# Fitting a helical minibinder to the loops of a cupin protein

The chemical problem at this site is a mixed surface. Largely made of loops, it sets acidic side chains beside small hydrophobic patches and backbone groups. A binder has to cover the nonpolar parts without stranding polar groups that would otherwise bond to water.

The target is a cupin domain-containing protein from Actinomycetes, possibly just one domain of it. Every structure and every reported effect on binding here comes from computation, not experiment.

Target sequence: MNNADALNPAEHIVIPNARAEHHRITQVEGVSLSGPVDVRVLSEGEDMILLEVTMPPNAASNPHTHDHESVGYLVSGRAQTVVDGETFDLAPGDGFRHPVGVLHHMKAGDEGAVWLEIKSPPTRTW

Starting binder, a 69-residue minibinder: DPELEGKEFGSLAERNEFYEEMYQRRRREFAEARERGDKEEIRRKFQRLKRLVQNPGFLKYYYEYVLSR

Folding the sequences together gives this model.
Amino acid sequence: MNNADALNPAEHIVIPNARAEHHRITQVEGVSLSGPVDVRVLSEGEDMILLEVTMPPNAASNPHTHDHESVGYLVSGRAQTVVDGETFDLAPGDGFRHPVGVLHHMKAGDEGAVWLEIKSPPTRTW
Amino acid sequence: DPELEGKEFGSLAERNEFYEEMYQRRRREFAEARERGDKEEIRRKFQRLKRLVQNPGFLKYYYEYVLSR
Repeated sequence: MNNADALNPAEHIVIPNARAEHHRITQVEGVSLSGPVDVRVLSEGEDMILLEVTMPPNAASNPHTHDHESVGYLVSGRAQTVVDGETFDLAPGDGFRHPVGVLHHMKAGDEGAVWLEIKSPPTRTW
Repeated sequence: DPELEGKEFGSLAERNEFYEEMYQRRRREFAEARERGDKEEIRRKFQRLKRLVQNPGFLKYYYEYVLSR
């Protein structure tokens, strides 16, 4: 689906998932990903943006850092977050945090992973 | 980036120490800039941190050392 049919998240209180702005990305902060990652913008307010991120099996981001904070919640699959050199395993239902300025990356397990991510301030890193 | 240009190391230990120290220093400087609240300084310190983590030598250090320890 291209974004011609997407709802503008700044103008809608509710966005059905199928109408979310959607990006298939190959980089984060200019740093390559090892496989295509899908990002949906589910909501955006003045102070934060809510994303749904889908990583295919065994895909990983490269290490990068942000000038914003994000928090996340693993919806399905398995993943690892590597934060400041330390690896943390995630199972569905787990929350995680990527502090401002800290080196991090994500890796999806053998089944892939879907997580929600809230960025503050609202930032599109693709 | 003058601190990153033309770097040669006599050992892997020397490389690892250099990049680890550089990362911690630039991260600390960025955090201190955020505490002071000057938007221009914050932008400059973030760019210095970003240039480090995008540096090919740093990425080699990351994959070879950081992920394996």

Binder helix 1 (including positions 23 to 34) faces target Asp84 and the loop around Val100. Helix 2 (including 42 to 54) faces target Glu29 and Thr65 to Asp67, and helix 3 (including 58 to 67) faces target Pro63, Leu103 and His105. Below, residues belong to the binder unless marked as the target's. Each candidate is made from the best design so far.

## The loops around target Asp67 and Val100

The first candidate combines Phe30 to Asp, Gln54 to Arg and Tyr63 to Trp. On this prediction, they would make binding much weaker. No reliable bound structure emerges. Phe30 originally rests against target Asp67, Val100 and Gly101, so aspartate plausibly removes nonpolar cover and brings like charges together. Gln54's hydrogen bond to the target Glu29 backbone and Tyr63's to target Asn62 are also at risk.

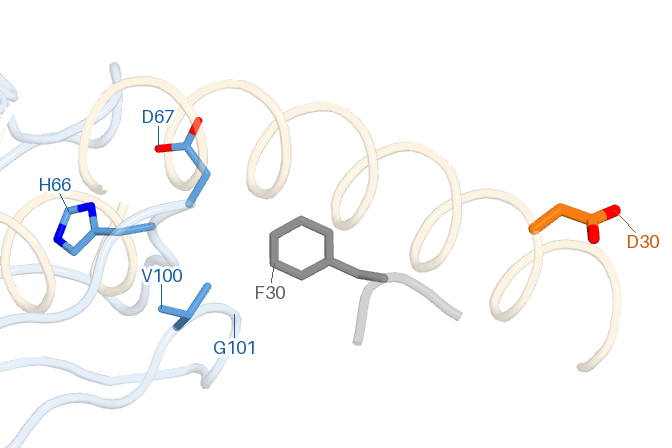
Phe30 to Asp, overlaid on the earlier pose near target Asp67, Val100 and Gly101, with the old side chain gray, the new one orange and target residues blue. The close-ups each come from a single predicted structure, whose polar contacts are dashed; the text follows the consensus of the predictions, so the two can differ.

Next come Ala31 to Leu, Phe46 to Trp and Leu59 to Met. Of the starting design and this candidate, the better predicted binder is the candidate. Leu31 reaches target Val100, which alanine does not. Trp46 keeps the contact with target Thr65 to Asp67, and Met59 stays on target Pro63. Arg27 trades its salt bridge with target Asp84 for hydrogen bonds to the target's Val100 and Gly101 backbone. Added nonpolar contact may explain the gain, and all three mutations carry forward.

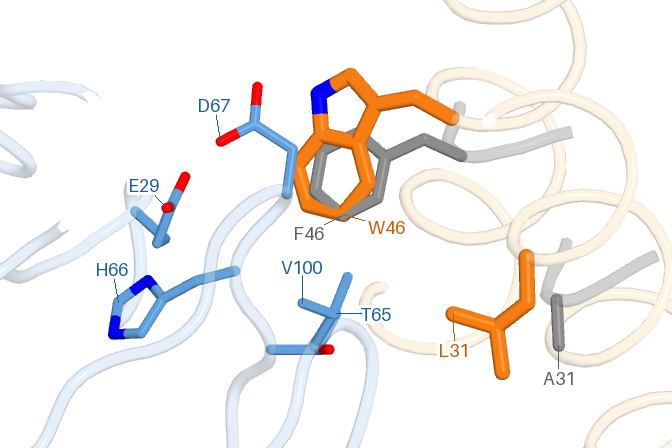
Phe46 to Trp and Ala31 to Leu, beside target Thr65, His66, Asp67 and Val100.

Incorporating Arg27 to Gln, Phe58 to Leu and Tyr62 to Gln is predicted to reduce affinity sharply. The binder's placement becomes uncertain. Glutamine is shorter than the arginine that reaches the target backbone, and both aromatic rings that lie on target Leu103 are gone. Either loss could matter.

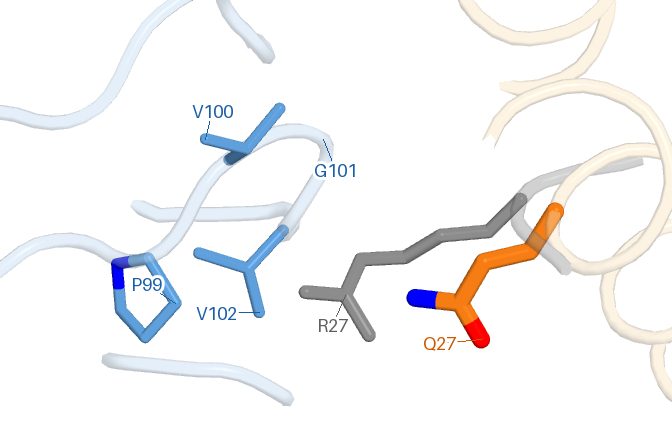
Arg27 to Gln, overlaid on the earlier pose near target Val100, Gly101 and Val102.

The next candidate pairs Phe30 to Leu with Lys50 to His. On this prediction, the pair would make binding much stronger. Leu30 covers target Asp67 and Val100, as phenylalanine does. Lys50 has no steady partner by this point, whereas His50 lies against target Glu29 and hydrogen-bonds to its backbone. Arg34 and Ile42 now reach target Asp67, perhaps because the smaller leucine lets the helices settle closer. Both mutations are kept.

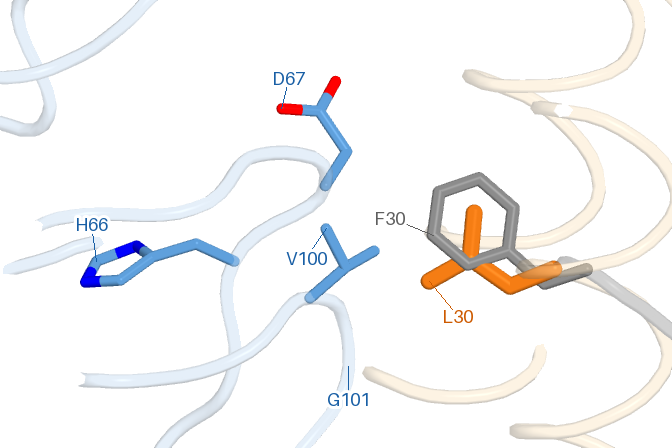
Phe30 to Leu, beside target His66, Asp67, Val100 and Gly101.

Trp46 to Phe is then tried with Tyr63 to Phe. Between this candidate and the best design so far, the prediction favors the latter. Both new rings keep their neighbors, but Trp46 has by now formed hydrogen bonds with target Thr65, including its backbone. Phenylalanine has no ring NH to donate, a likely reason for the decline.

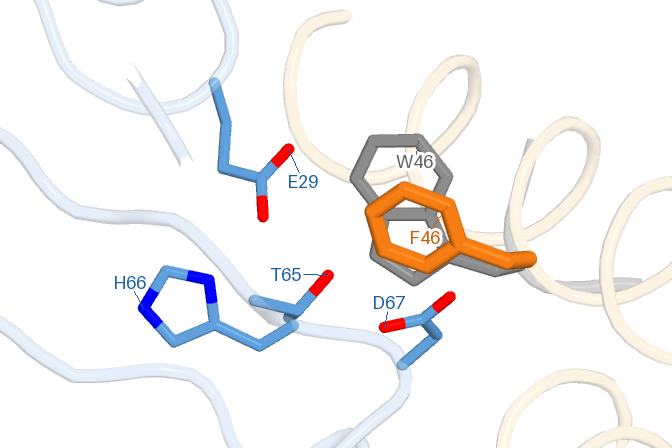
Trp46 to Phe, beside target Glu29, Thr65, His66 and Asp67.

Introducing Arg27 to Met, Leu30 to Ile and Leu31 to Tyr is expected to lower affinity. Met27 still lies on target Gly101 and Val102 but loses arginine's bond to the target Val100 backbone, a bond Tyr31 now supplies. Ile30 only grazes that valine, and Arg34 and Ile42 lose their contacts with target Asp67. Isoleucine branches close to the backbone and may fill this space less well.

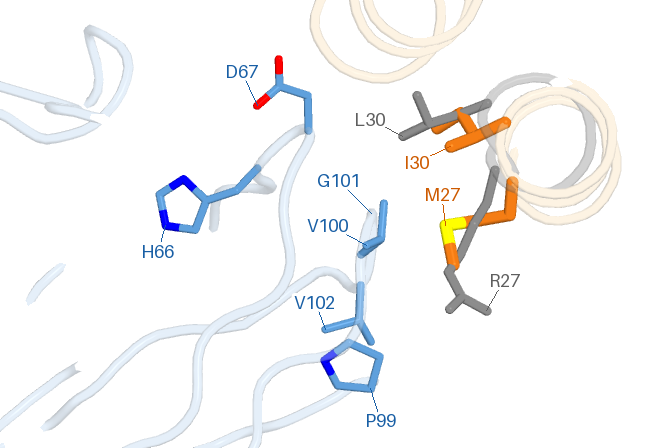
Arg27 to Met and Leu30 to Ile, near target Asp67, Val100, Gly101 and Val102.

## Helix 3 and the surface around target Gly101

Leu31 to Phe, Tyr63 to Asp and Leu67 to Phe arrive together. As modelled, they would make binding far weaker. Phe67 extends leucine's contact with target Gly85 to target Val82 and His105. However, Phe31 loses target Val100 and Asp63 loses target Pro63. Uncovering those nonpolar patches probably costs more than the new contact returns.

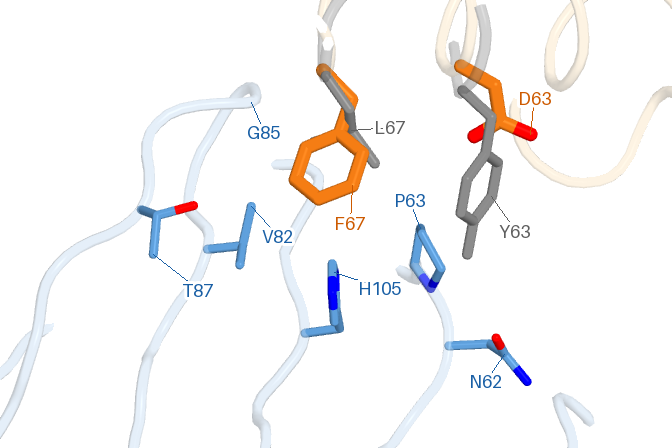
Leu67 to Phe and Tyr63 to Asp, near target Pro63, Val82, Gly85 and His105.

Another candidate carries Tyr23 to Phe, Leu30 to Phe and Leu49 to Tyr. Of the two designs, the better predicted binder by far is the best design so far. Without its hydroxyl, residue 23 loses hydrogen bonds to target Asp84 and the target Leu103 backbone. Tyr49 gains one to the target Gly101 backbone, but Phe30 also touches that glycine, and Arg27 leaves the loop for target Asp84. The larger rings may crowd it out.

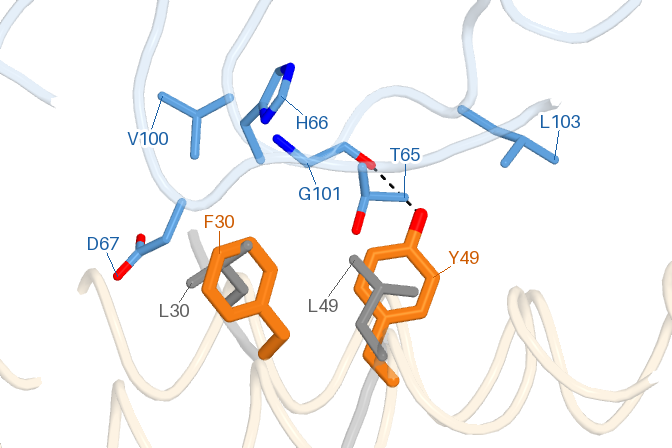
Leu30 to Phe and Leu49 to Tyr, near target Thr65, Asp67, Val100 and Gly101.

Incorporating Leu49 to Phe and Met59 to Asn is predicted to reduce affinity greatly. No dependable complex results. Leu49 sits against target Thr65 and Gly101, where a rigid ring may not fit, and the short, polar asparagine seems a poor substitute for methionine on target Pro63.

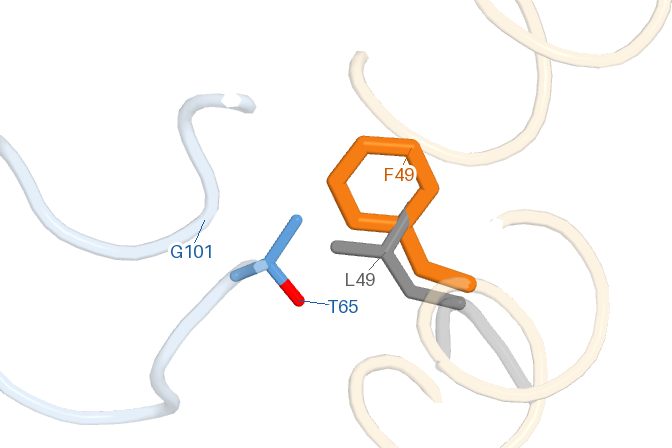
Leu49 to Phe, beside target Thr65 and Gly101.

The next mutations are Leu30 to Phe, Leu31 to Arg and Trp46 to Phe. On this prediction, they would make binding much weaker. Arg31 loses leucine's hold on target Val100, and Phe46 gives up the hydrogen bonds to target Thr65. Once more Phe30 touches target Gly101 while Arg27 turns toward target Asp84. That salt bridge appears to be poor compensation.

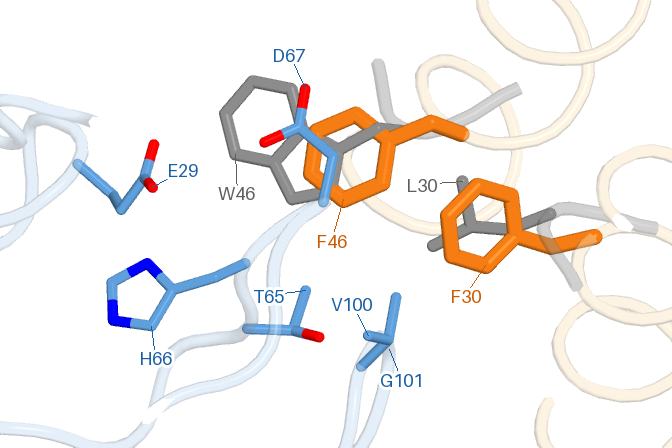
Trp46 to Phe and Leu30 to Phe, near target Thr65, Asp67, Val100 and Gly101.

Arg27 to Gln, Leu49 to Phe and Phe58 to Met follow. The computed comparison strongly favors the best design so far over this candidate. Its binding position is unresolved. The original side chains flank target Gly101 and cover target Leu103. Gln27 and Phe49 each appear in an earlier candidate with no settled position, which casts suspicion on both without isolating either.

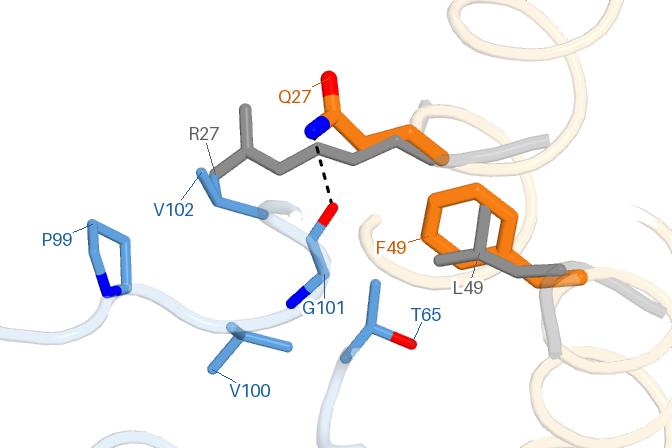
Arg27 to Gln and Leu49 to Phe, near target Thr65, Val100, Gly101 and Val102.

Adding Arg34 to Leu, Met59 to Ile and Tyr62 to Ile is expected to cut affinity steeply. Leu34 still touches target Val100 but cannot make arginine's hydrogen bond to the target Asp67 backbone. Ile59 loses target Pro63, while Ile62 keeps tyrosine's contacts with that proline and target Leu103. Leu30 and Ile42 also lose target Asp67, suggesting that this edge loosens.

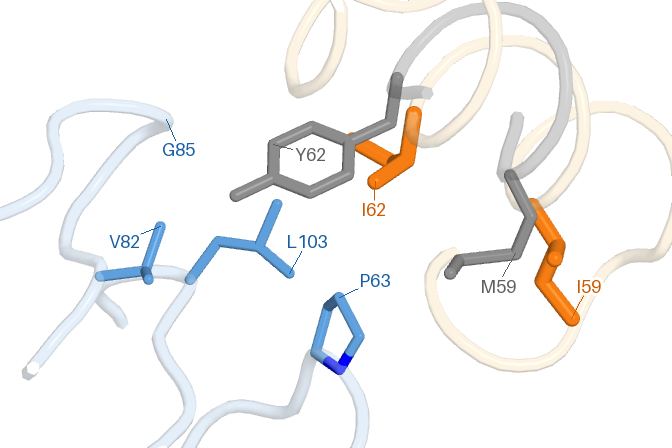
Tyr62 to Ile and Met59 to Ile, near target Pro63, Gly85 and Leu103.

## Packing against target Val100 and Thr65

One candidate pairs Leu30 to Ile with Leu31 to Met. On this prediction, binding would be weaker. Met31 preserves the contact with target Val100, but Ile30 only brushes the loop. As in the earlier Ile30 candidate, Arg34 and Ile42 lose target Asp67 and Trp46 loses its bond to the target Thr65 backbone, while Arg43 gains a salt bridge to that aspartate. The repetition suggests that shape at position 30 matters.

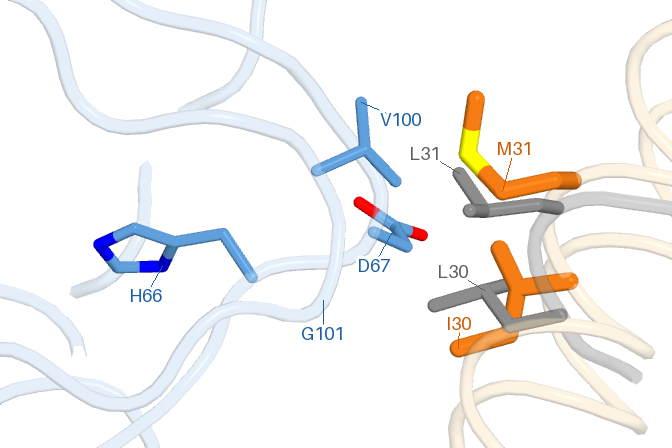
Leu30 to Ile and Leu31 to Met, near target Asp67, Val100 and Gly101.

Leu30 to Ala and Leu31 to Ser come with Tyr63 to His. Of the two designs, the best design so far is predicted to bind far better. The candidate has no convincing bound arrangement. Shrinking both leucines probably leaves target Val100 poorly covered, and histidine offers target Pro63 a smaller, more polar ring.

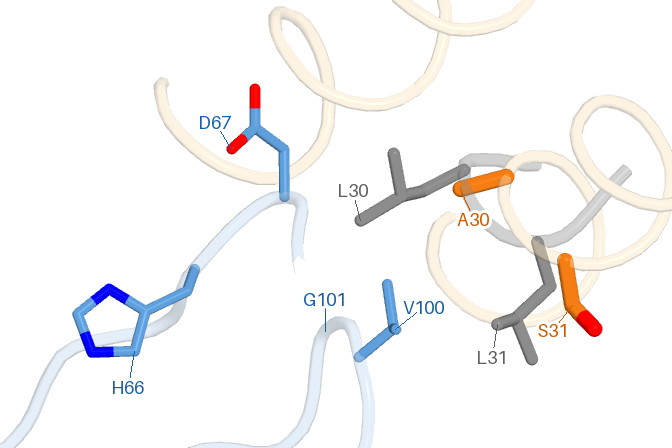
Leu30 to Ala and Leu31 to Ser, near target Asp67 and Val100.

Incorporating Leu30 to Arg, Leu49 to Phe and Val53 to Ile is predicted to reduce affinity severely. Again the placement is unreliable. Arginine might seem a match for target Asp67, but Leu30 also covers target Val100. Enlarging both Leu49 and Val53 may overfill the space beside target Thr65.

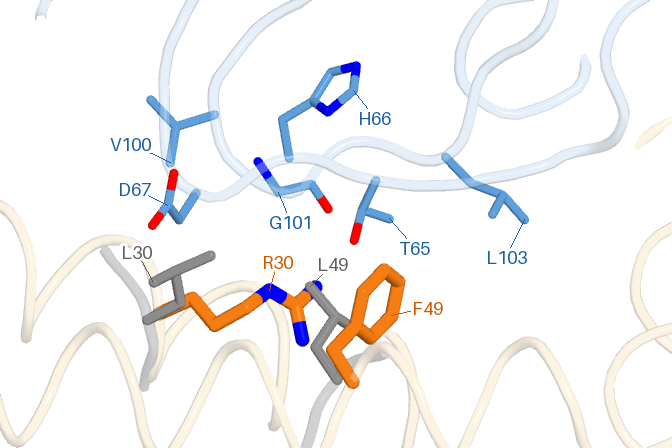
Leu30 to Arg and Leu49 to Phe, overlaid on the earlier pose near target Thr65, Asp67, Val100 and Gly101.

Next are Leu49 to Met, Gln54 to Leu and Tyr63 to Leu. As modelled, they would make binding weaker. Met49 makes only faint contact with target Thr65 and Gly101. Leu54 loses glutamine's hydrogen bond to the target Pro63 backbone and scarcely meets target Val31, and Leu63 no longer rests on that proline. Being hydrophobic seems insufficient without the right fit.

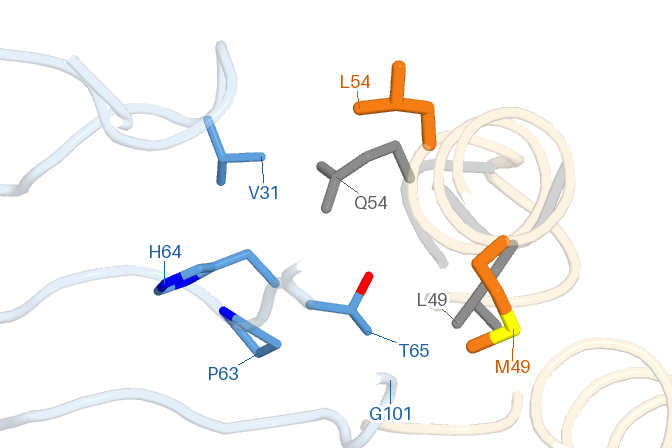
Leu49 to Met and Gln54 to Leu, near target Val31, Pro63, Thr65 and Gly101.

## The rim at target Gly85 and the neighboring loops

Pro2 to Glu and Arg44 to Glu are combined with Leu67 to Arg. Of this candidate and the best design so far, the better predicted binder is the candidate. Where leucine only touches target Gly85, Arg67 also lies along target Val82 and hydrogen-bonds to target Thr87 and the Gly85 backbone. Positions 2 and 44 have no steady target contact before or after, so Arg67 is the likeliest source of the gain, though it is not tested alone. All three mutations are kept.

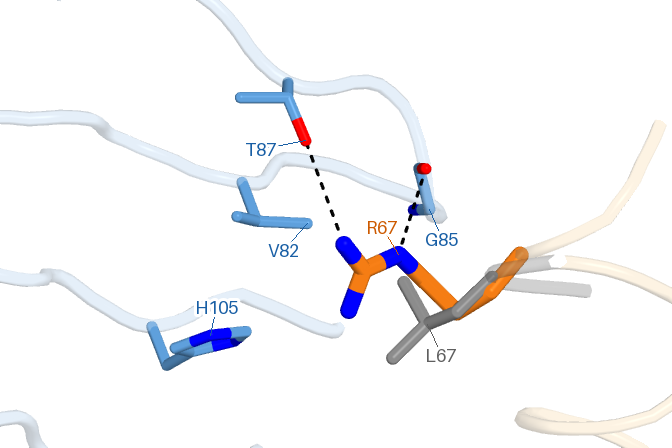
Leu67 to Arg, beside target Val82, Gly85, Thr87 and His105.

Introducing Arg27 to Ser, Trp46 to His and Phe58 to Met is expected to lower affinity greatly. His46 retains the hydrogen bonds to target Thr65 but loses target Glu29. Ser27 bonds to the target Gly101 backbone without arginine's packing, and Met58 hardly reaches target Leu103. Hydrogen bonds apparently cannot make up for the lost surface.

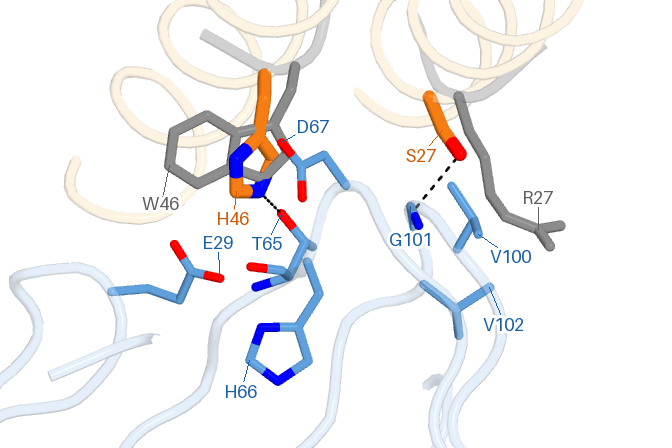
Trp46 to His and Arg27 to Ser, near target Glu29, Thr65, Gly101 and Val102.

Arg27 to Met is then paired with Arg67 to Tyr. On this prediction, they would make binding weaker. Both keep the packing of the arginines they replace. Met27, however, loses the bond to the target Val100 backbone, and Tyr67 exchanges those to target Gly85 and Thr87 for one to target Lys107. This suggests that the polar tip of one or both arginines matters.

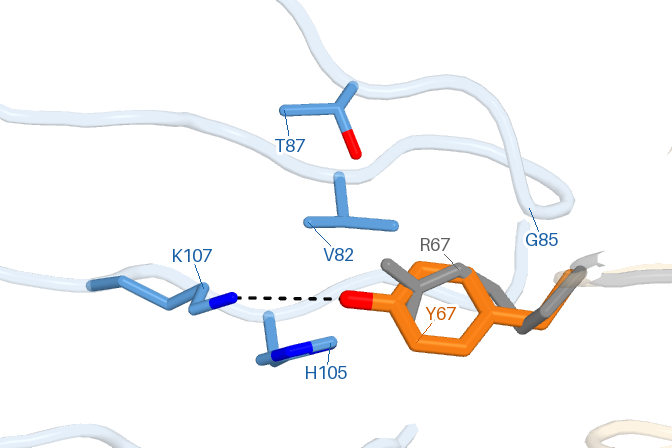
Arg67 to Tyr, beside target Val82, Gly85, Thr87 and Lys107.

## The whole interface

The best design overall carries Pro2 to Glu, Phe30 to Leu, Ala31 to Leu, Arg44 to Glu, Phe46 to Trp, Lys50 to His, Leu59 to Met and Leu67 to Arg. It is predicted to bind far better than the starting design, with a confidently modelled interface.

Final sequence: DEELEGKEFGSLAERNEFYEEMYQRRRRELLEARERGDKEEIREKWQRLHRLVQNPGFMKYYYEYVRSR

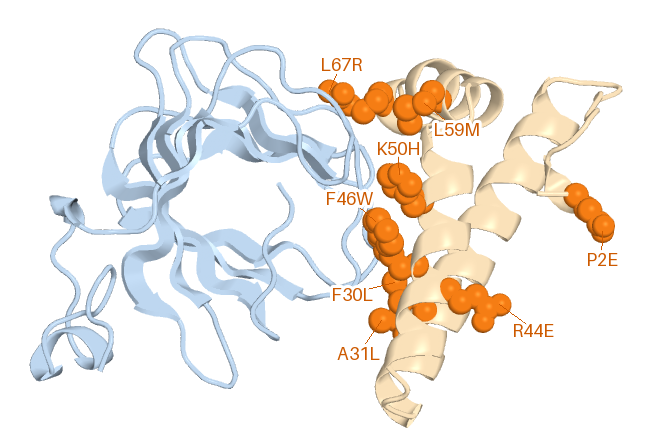
The final complex, with the target pale blue, the binder pale orange and side chains that differ from the start as orange spheres.

Because mutations always come in groups, preferences at single positions are inferences. The predictions favor fitted nonpolar side chains against the loops: leucines at 30 and 31 on target Val100, Leu49 and Val53 beside target Thr65, Met59 on target Pro63, and aromatic rings at 58 and 62 over target Leu103. His50 packs against target Glu29. Tyrosine is also favored at 63, although it has no steady contact in the final model.

They also favor side chains that both pack and hydrogen-bond, often to the target's backbone. Tyr23 does this at target Asp84 and Leu103, Arg27 at the target Val100 loop, Arg34 at target Val100 and Asp67, and Trp46 at target Thr65 to Asp67. Gln54 does so at target Val31 and Pro63, and Arg67 at target Val82, Gly85 and Thr87.

The predictions argue against charge, a ring or branching near the backbone at 30, rings at 49, shrinking the side chains over target Val100 and Leu103, and removing hydrogen-bond donors. Despite its acidic residues, this target appears to reward close packing and backbone hydrogen bonds more than salt bridges.